# Fitting a helical minibinder to an M23 peptidase

The binder covers a patch of short strands and adjoining loops on Peptidase M23 from Methylobacteriaceae. Small and nonpolar side chains lie across the middle of this surface, with a histidine to one side and arginines and a glycine-rich turn to the other. All structures here are models, and their effects on binding are estimates that no experiment has checked.

Target sequence: MESPAGSVRIARRFCAAALVLATQDAGAQAAPCPRRVPVEAPIARPFGIGLRPLSLTPVLHAGVVYVTRPGLTVRALGDGLVASCKAAGRRGSHLWITQRGGLRLRYGPLSTRLRPHAVVQAGAVLGTTLRTPLTLRGLRHGRWVDPLRAACGPVG

Starting binder, 94 residues: MKELIKLIKKVLSMPPEKQETWVQILIDFIYDEIIKNPKVYKSFSKKQKKALKKVKKIHKKKDKEYPKLSKEEKKIMHEEMKKTLEEFLKALES

Predicted structure:
């Protein structure tokens, strides 16, 4: 069973376009929201406009990168449905989860047993981290958004 | 198709307090994974596509209006979303 191709293709195309969408608040936390983290690890690189270390030029970081080691538990930021789980090379998967408000979150790379159509509640175990640091990306209405602000932000 | 039917039934059987959120999530899921995906969409029958067009319509209405609705209006839209999902479920099972 393959994940829906549309979700993966949309995410892949918008990875390239994310450099154009450098308008999100970097590292800022939204107004009061439950402080739910996807992994017990510090953030290595927040979402938003940053500087490339050597050239000191602006770059959009389209996702949050965590300082992770293999084997840490990854948990869902909110209630959602697993849309796809794509194998990433020899190890791990990218897991797309549809949440309320048109938000789609991508967790990975991670080791997971979840299958498309799985129902996950906030805090549910999604899998475990691998050697490659965990990245979290959020997509809403075709744009990369700060996944932590979006997952905690106002919902209709 | 069997897994989609199970998913819809699962969401529609949830307690009312959970349904408000999960019906919206399911509508968004169907929109993104089926309606916006031409290869998947074309695999459905004409009757099923007719029901999916209703899902598309309520998805757009929800996406545009839901944050601005009163508590009573949210209840009305919630029932409309449930009815739309039930119609799609019937089309899937027919």

The binder's helix 2 supplies most of the starting interface, laying Trp22, Ile25, Leu26 and Phe29 around the target's Leu81. Helix 1 runs past the target's His117 and Val119, while helix 4 reaches its His141 and Gly156. Each candidate makes one substitution in the binder and is compared with the baseline, the best design up to that point.

## 1. E33I

E33I, in helix 2, brings a large predicted loss. The binder's Glu33 rests against the target's Ala83, but with isoleucine the complex cannot be modeled reliably. A nonpolar neighbor might seem to invite a nonpolar side chain, yet the result suggests that the glutamate's charge or flexibility matters more.

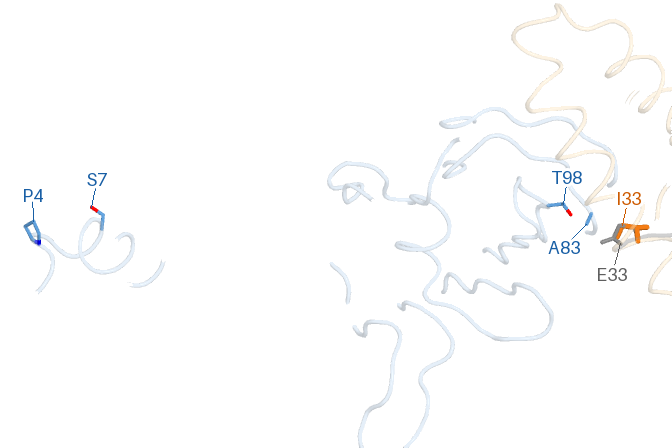
E33I near the target's Ala83 and Thr98, with the old side chain in gray, the new one in orange and target residues in blue. Throughout, dashed lines are the polar contacts of just the one model drawn; the text counts only contacts that most of the models share.

## 2. D28L

The helix 2 substitution D28L scores far below the baseline. The binder's Asp28 hydrogen-bonds to the backbone of the target's Gly101 and Gly102, and the leucine variant finds no convincing placement. Leucine is uncharged and cannot accept hydrogen bonds, which probably makes it a poor partner for this polar turn.

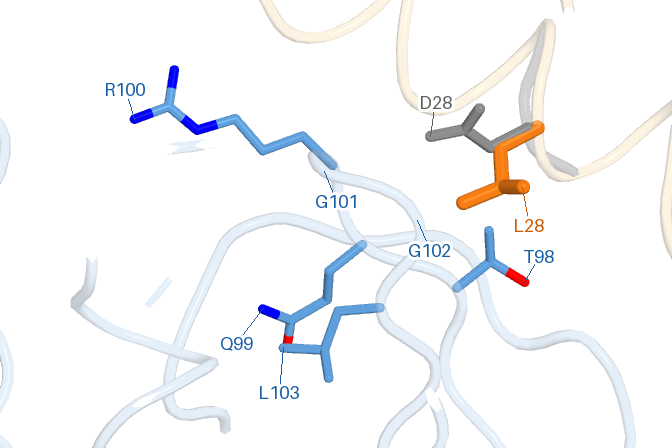
D28L beside the target's Arg100, Gly101 and Gly102.

## 3. L7M

L7M, in helix 1, gives a predicted gain. Methionine touches the same target residues as leucine, Leu81 and His117, and its unbranched, flexible chain may fit against them more comfortably. Elsewhere, the binder's Leu4 now meets the target's His117, and the binder's Ile25 gains contact with the target's Thr98 while losing Gly80. The benefit could therefore come partly from a shift in the surrounding fit. This candidate becomes the baseline.

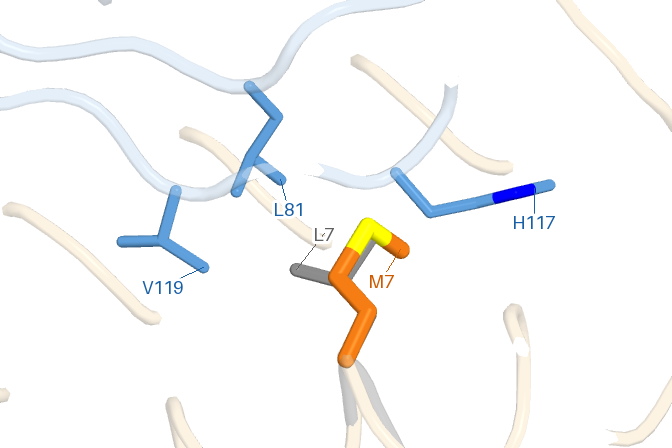
L7M with the target's Leu81, His117 and Val119, the old binder overlaid on the new pose.

## 4. E3L

With E3L, near the start of helix 1, the design scores below the baseline. Both glutamate and leucine lie against the target's His117, so the contacts do not explain the drop. One possibility is that an acidic residue better suits the histidine or the positive end of the binder's helix dipole.

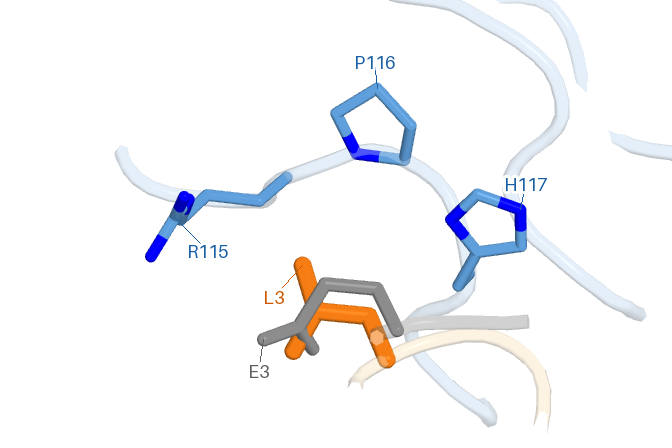
E3L next to the target's Arg115, Pro116 and His117.

## 5. M7Y

A large predicted loss follows M7Y in helix 1. The binder's Met7 fits against the target's Leu81 and His117, whereas tyrosine leaves the binder's position uncertain. A site that accommodates leucine and methionine may have too little room for a rigid ring and its hydroxyl. Met7 stays.

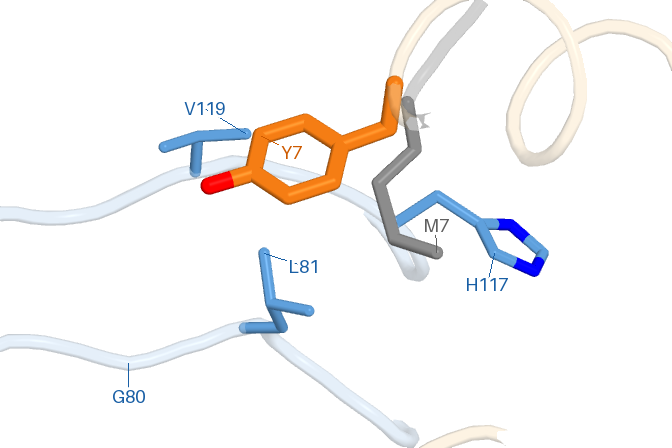
M7Y near the target's Leu81, His117 and Val119, the variant overlaid on the earlier design's pose.

## 6. F29Y

F29Y, in helix 2, scores about level with the baseline. Tyrosine keeps the phenylalanine's contacts with the target's Leu81, Ala83, Thr98 and His117, and adds hydrogen bonds to that histidine and the backbone of the target's Val82. A hydroxyl must give up water to enter an interface, and that cost may cancel what the new bonds offer. The binder keeps Phe29.

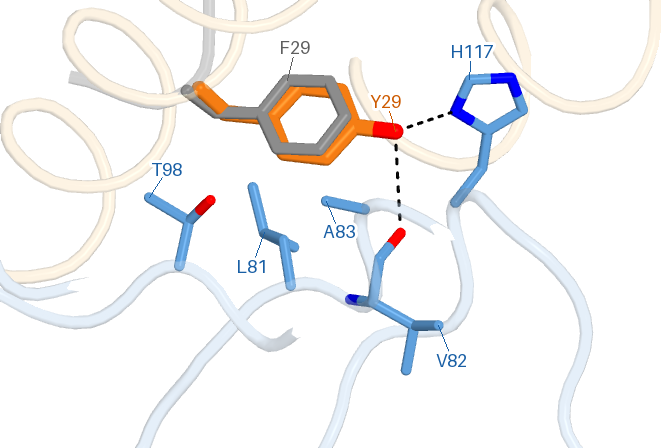
F29Y among the target's Leu81, Val82, Ala83, Thr98 and His117.

## 7. D28T

For D28T in helix 2, the result is a predicted loss. In the current baseline, Asp28 hydrogen-bonds to the backbone of the target's Gly102. Threonine gives up that bond and leans on the target's Thr98 instead. Since both leucine and threonine fall short, a hydroxyl appears to be an inadequate substitute for the carboxylate.

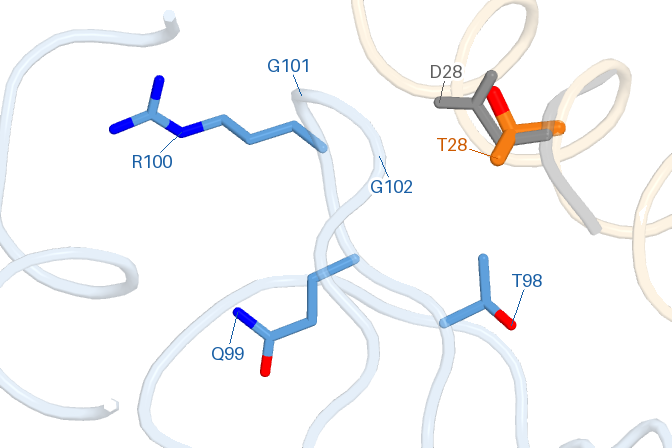
D28T alongside the target's Thr98, Gly101 and Gly102.

## 8. K18D

K18D, early in helix 2, scores below the baseline. The binder's Lys18 only grazes the target's Gln121, and aspartate makes no consistent contact with the target. So faint an interaction says little about the cause, though the reversed charge or a change in the helix could contribute.

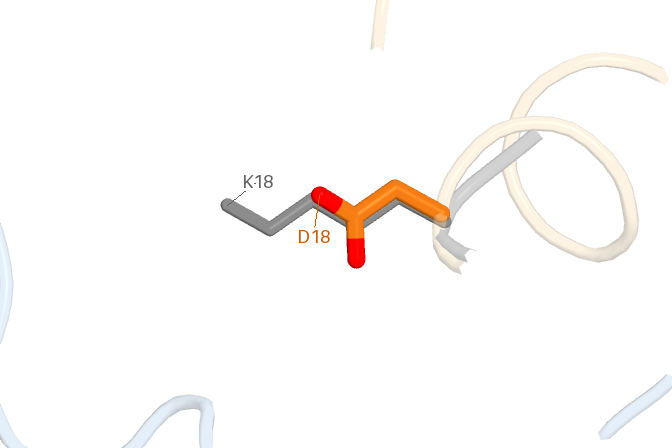
K18D with the old binder overlaid on the new pose and no target residue near enough to draw.

## 9. W22Y

W22Y, in helix 2, scores above the baseline. Tyrosine preserves the tryptophan's contacts with the target's Asp79, Gly80, Leu81 and Val119. Where tryptophan simply rests against the target's Val120, tyrosine hydrogen-bonds to its backbone. The binder's Ile25 also regains contact with the target's Gly80.

The likely advantage is a smaller ring that still covers the patch while reaching a backbone partner. Tyr22 joins Met7 in the baseline.

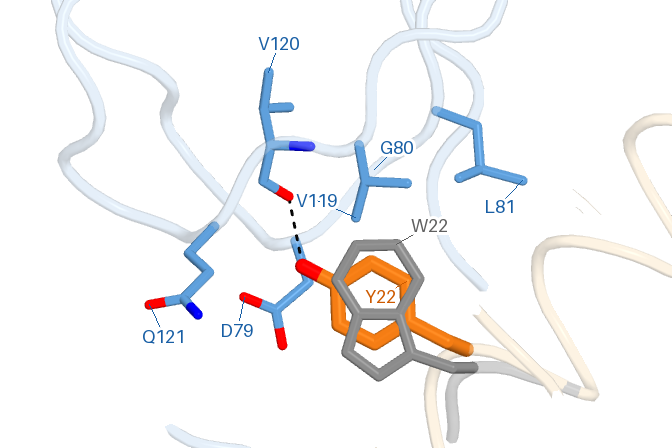
W22Y against the target's Asp79, Gly80, Leu81, Val119 and Val120.

## 10. D28E

Little changes in the prediction with D28E in helix 2. Glutamate still touches the target's Gly102, but lacks the aspartate's hydrogen bond to its backbone. Both acids do about equally well and both neutral replacements do worse, so negative charge may matter more than that particular bond, perhaps because target arginines lie nearby. Asp28 is retained.

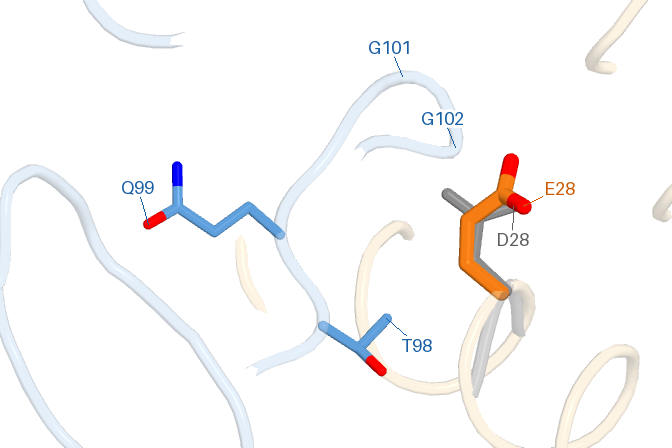
D28E by the target's Thr98, Gly101 and Gly102, the old binder overlaid on the new pose.

## 11. E33F

The design falls far below the baseline with E33F in helix 2. In this baseline, Glu33 both touches the target's Ala83 and forms a salt bridge with its Arg104. Phenylalanine, like isoleucine before it, yields no dependable model of the complex. Two differently shaped nonpolar side chains giving the same result points toward the missing carboxylate as the cause.

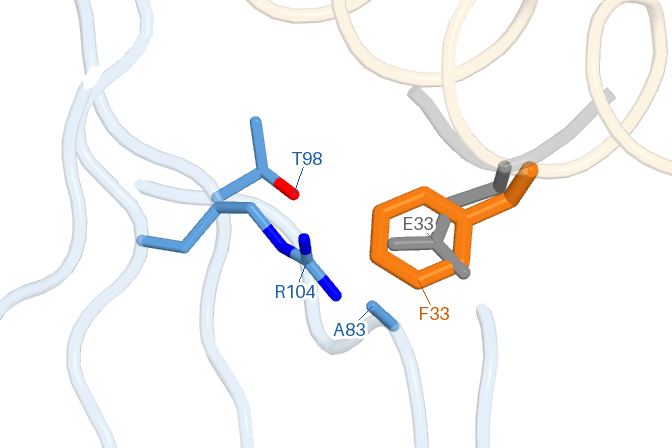
E33F near the target's Ala83, Thr98 and Arg104.

## 12. D63E

D63E, in helix 4, produces neither a clear predicted gain nor a loss. The binder's Asp63, hydrogen-bonded to the target's His141 in the starting design, now only brushes it. The longer glutamate restores a hydrogen bond, but at the edge of the interface, where water competes, such a bond is probably worth little. The baseline is unchanged.

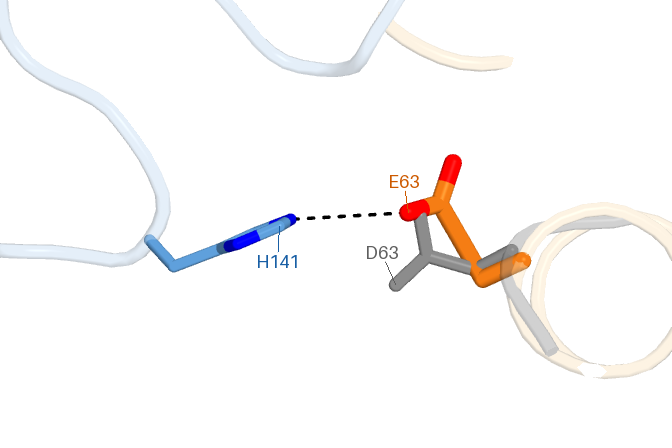
D63E and the target's His141.

## 13. K18P

K18P, early in helix 2, comes with a predicted loss. The lysine's marginal contact with the target's Gln121 disappears, and proline finds no lasting partner. Proline restricts the backbone and might disturb the helix. However, aspartate also loses here, so the shared cause may be the removal of lysine's charge or its helix-friendly side chain. The contacts do not settle it.

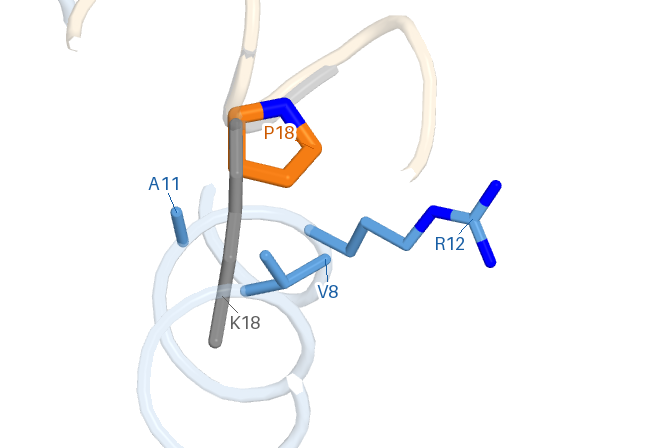
K18P with the target's Val8, Ala11 and Arg12, the old binder overlaid on the new pose.

## 14. L4S

L4S, in helix 1, scores much the same as the baseline. Leucine's nonpolar contact with the target's His117 gives way to a hydrogen bond from serine. Histidine can take part in either kind of interaction, and the two appear roughly interchangeable here. Leu4 remains in the binder.

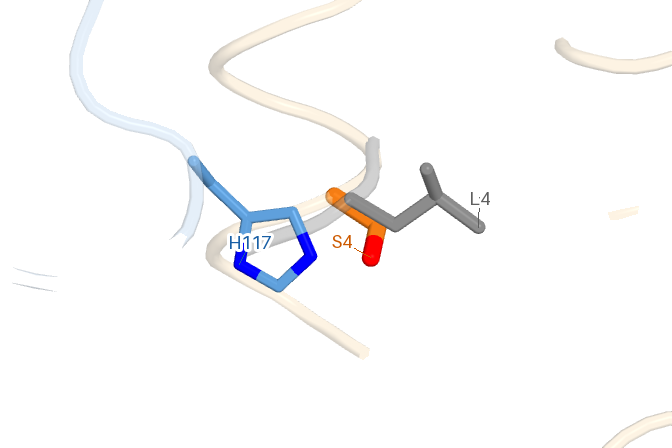
L4S and the target's His117.

## 15. D63I

The prediction holds about steady for D63I in helix 4. Isoleucine, like aspartate, only skims the target's His141. With two acids and a nonpolar residue performing alike, this position seems to contribute little to predicted binding. The substitution is not carried forward.

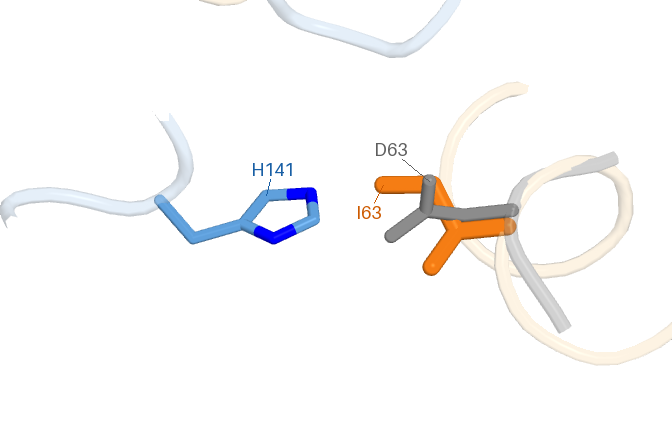
D63I beside the target's His141.

## 16. L4I

L4I, in helix 1, is roughly on a par with the baseline. Isoleucine lies against the target's His117 just as leucine does. Together with the serine result, this suggests a site that is undemanding about both shape and polarity. The baseline keeps its leucine.

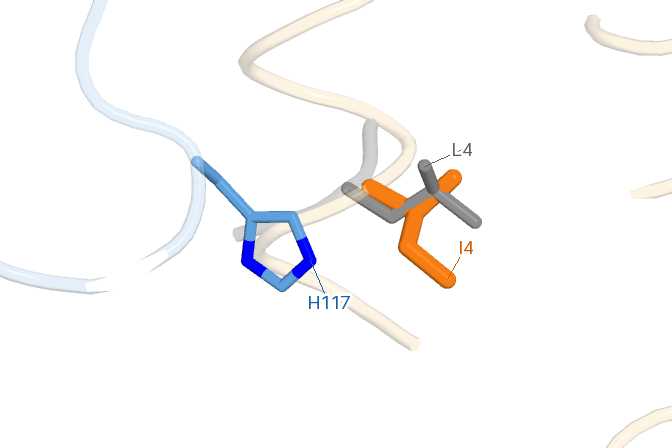
L4I next to the target's His117.

## 17. I25T

I25T, in helix 2, causes a large predicted loss. The binder's Ile25 spans the target's Asp79, Gly80, Leu81, Thr98, Gln99 and Arg100. Threonine keeps the target's Leu81, Thr98 and Gln99 and hydrogen-bonds to the backbone of its Arg100, but no longer reaches its Asp79 or Gly80. The new bond apparently cannot make up for a smaller, more polar side chain at the center of the interface.

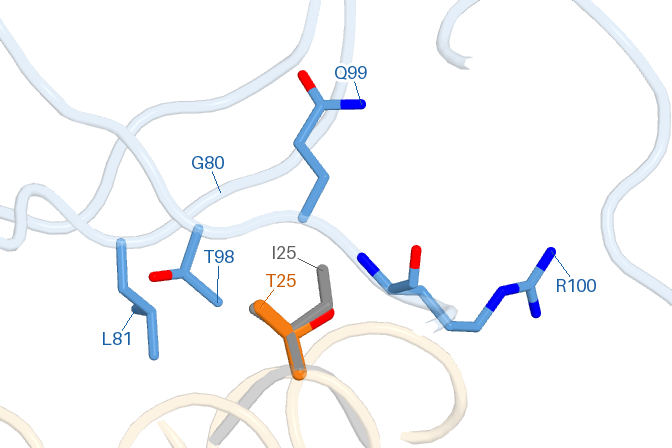
I25T among the target's Gly80, Leu81, Thr98, Gln99 and Arg100, the old binder overlaid on the new pose.

## What the predictions favor

The best design is candidate 9, carrying L7M/W22Y. It scores far above the starting binder, and its interface is modeled with confidence.

Final binder: MKELIKMIKKVLSMPPEKQETYVQILIDFIYDEIIKNPKVYKSFSKKQKKALKKVKKIHKKKDKEYPKLSKEEKKIMHEEMKKTLEEFLKALES

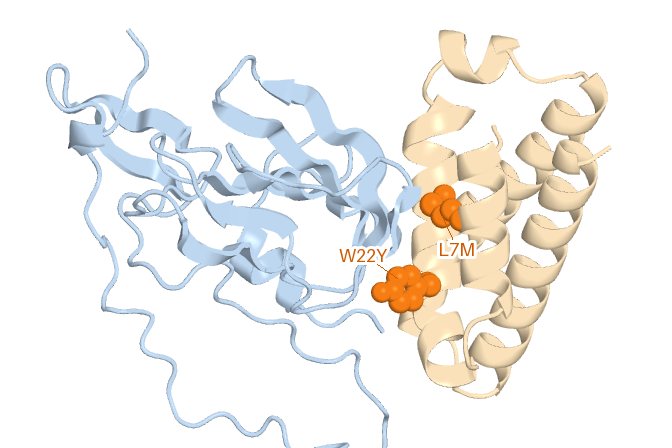
The final complex, with the target in pale blue, the binder in pale orange and the side chains that differ from the start as orange spheres.

The predictions favor a closely fitted, mostly nonpolar cluster around the target's Leu81, built from the binder's Met7, Tyr22, Ile25, Leu26 and Phe29. Binder position 7 prefers a flexible nonpolar chain, and position 25 appears to need isoleucine's nonpolar bulk. Position 22 favors tyrosine, which reaches the backbone of the target's Val120, while position 29 accepts phenylalanine or tyrosine. Leu26 is untested, as are the binder's Lys10 and Asp32, which touch the target's Val119 and Arg104 respectively.

Beside this cluster, the models favor acids: aspartate or glutamate at binder position 28, facing the target's Gly102 turn, and glutamate at position 33, paired with the target's Arg104. The binder's Glu3 and Lys18 are also worth keeping, for less certain reasons, whereas positions 4 and 63 tolerate varied chemistry.

The changes to avoid are neutral residues in place of those acids, a bulky ring at position 7 and a small polar residue at position 25. An added hydrogen bond is not enough reason to make a substitution, since here it accompanies a predicted gain only at position 22, where the surrounding nonpolar contacts are largely preserved.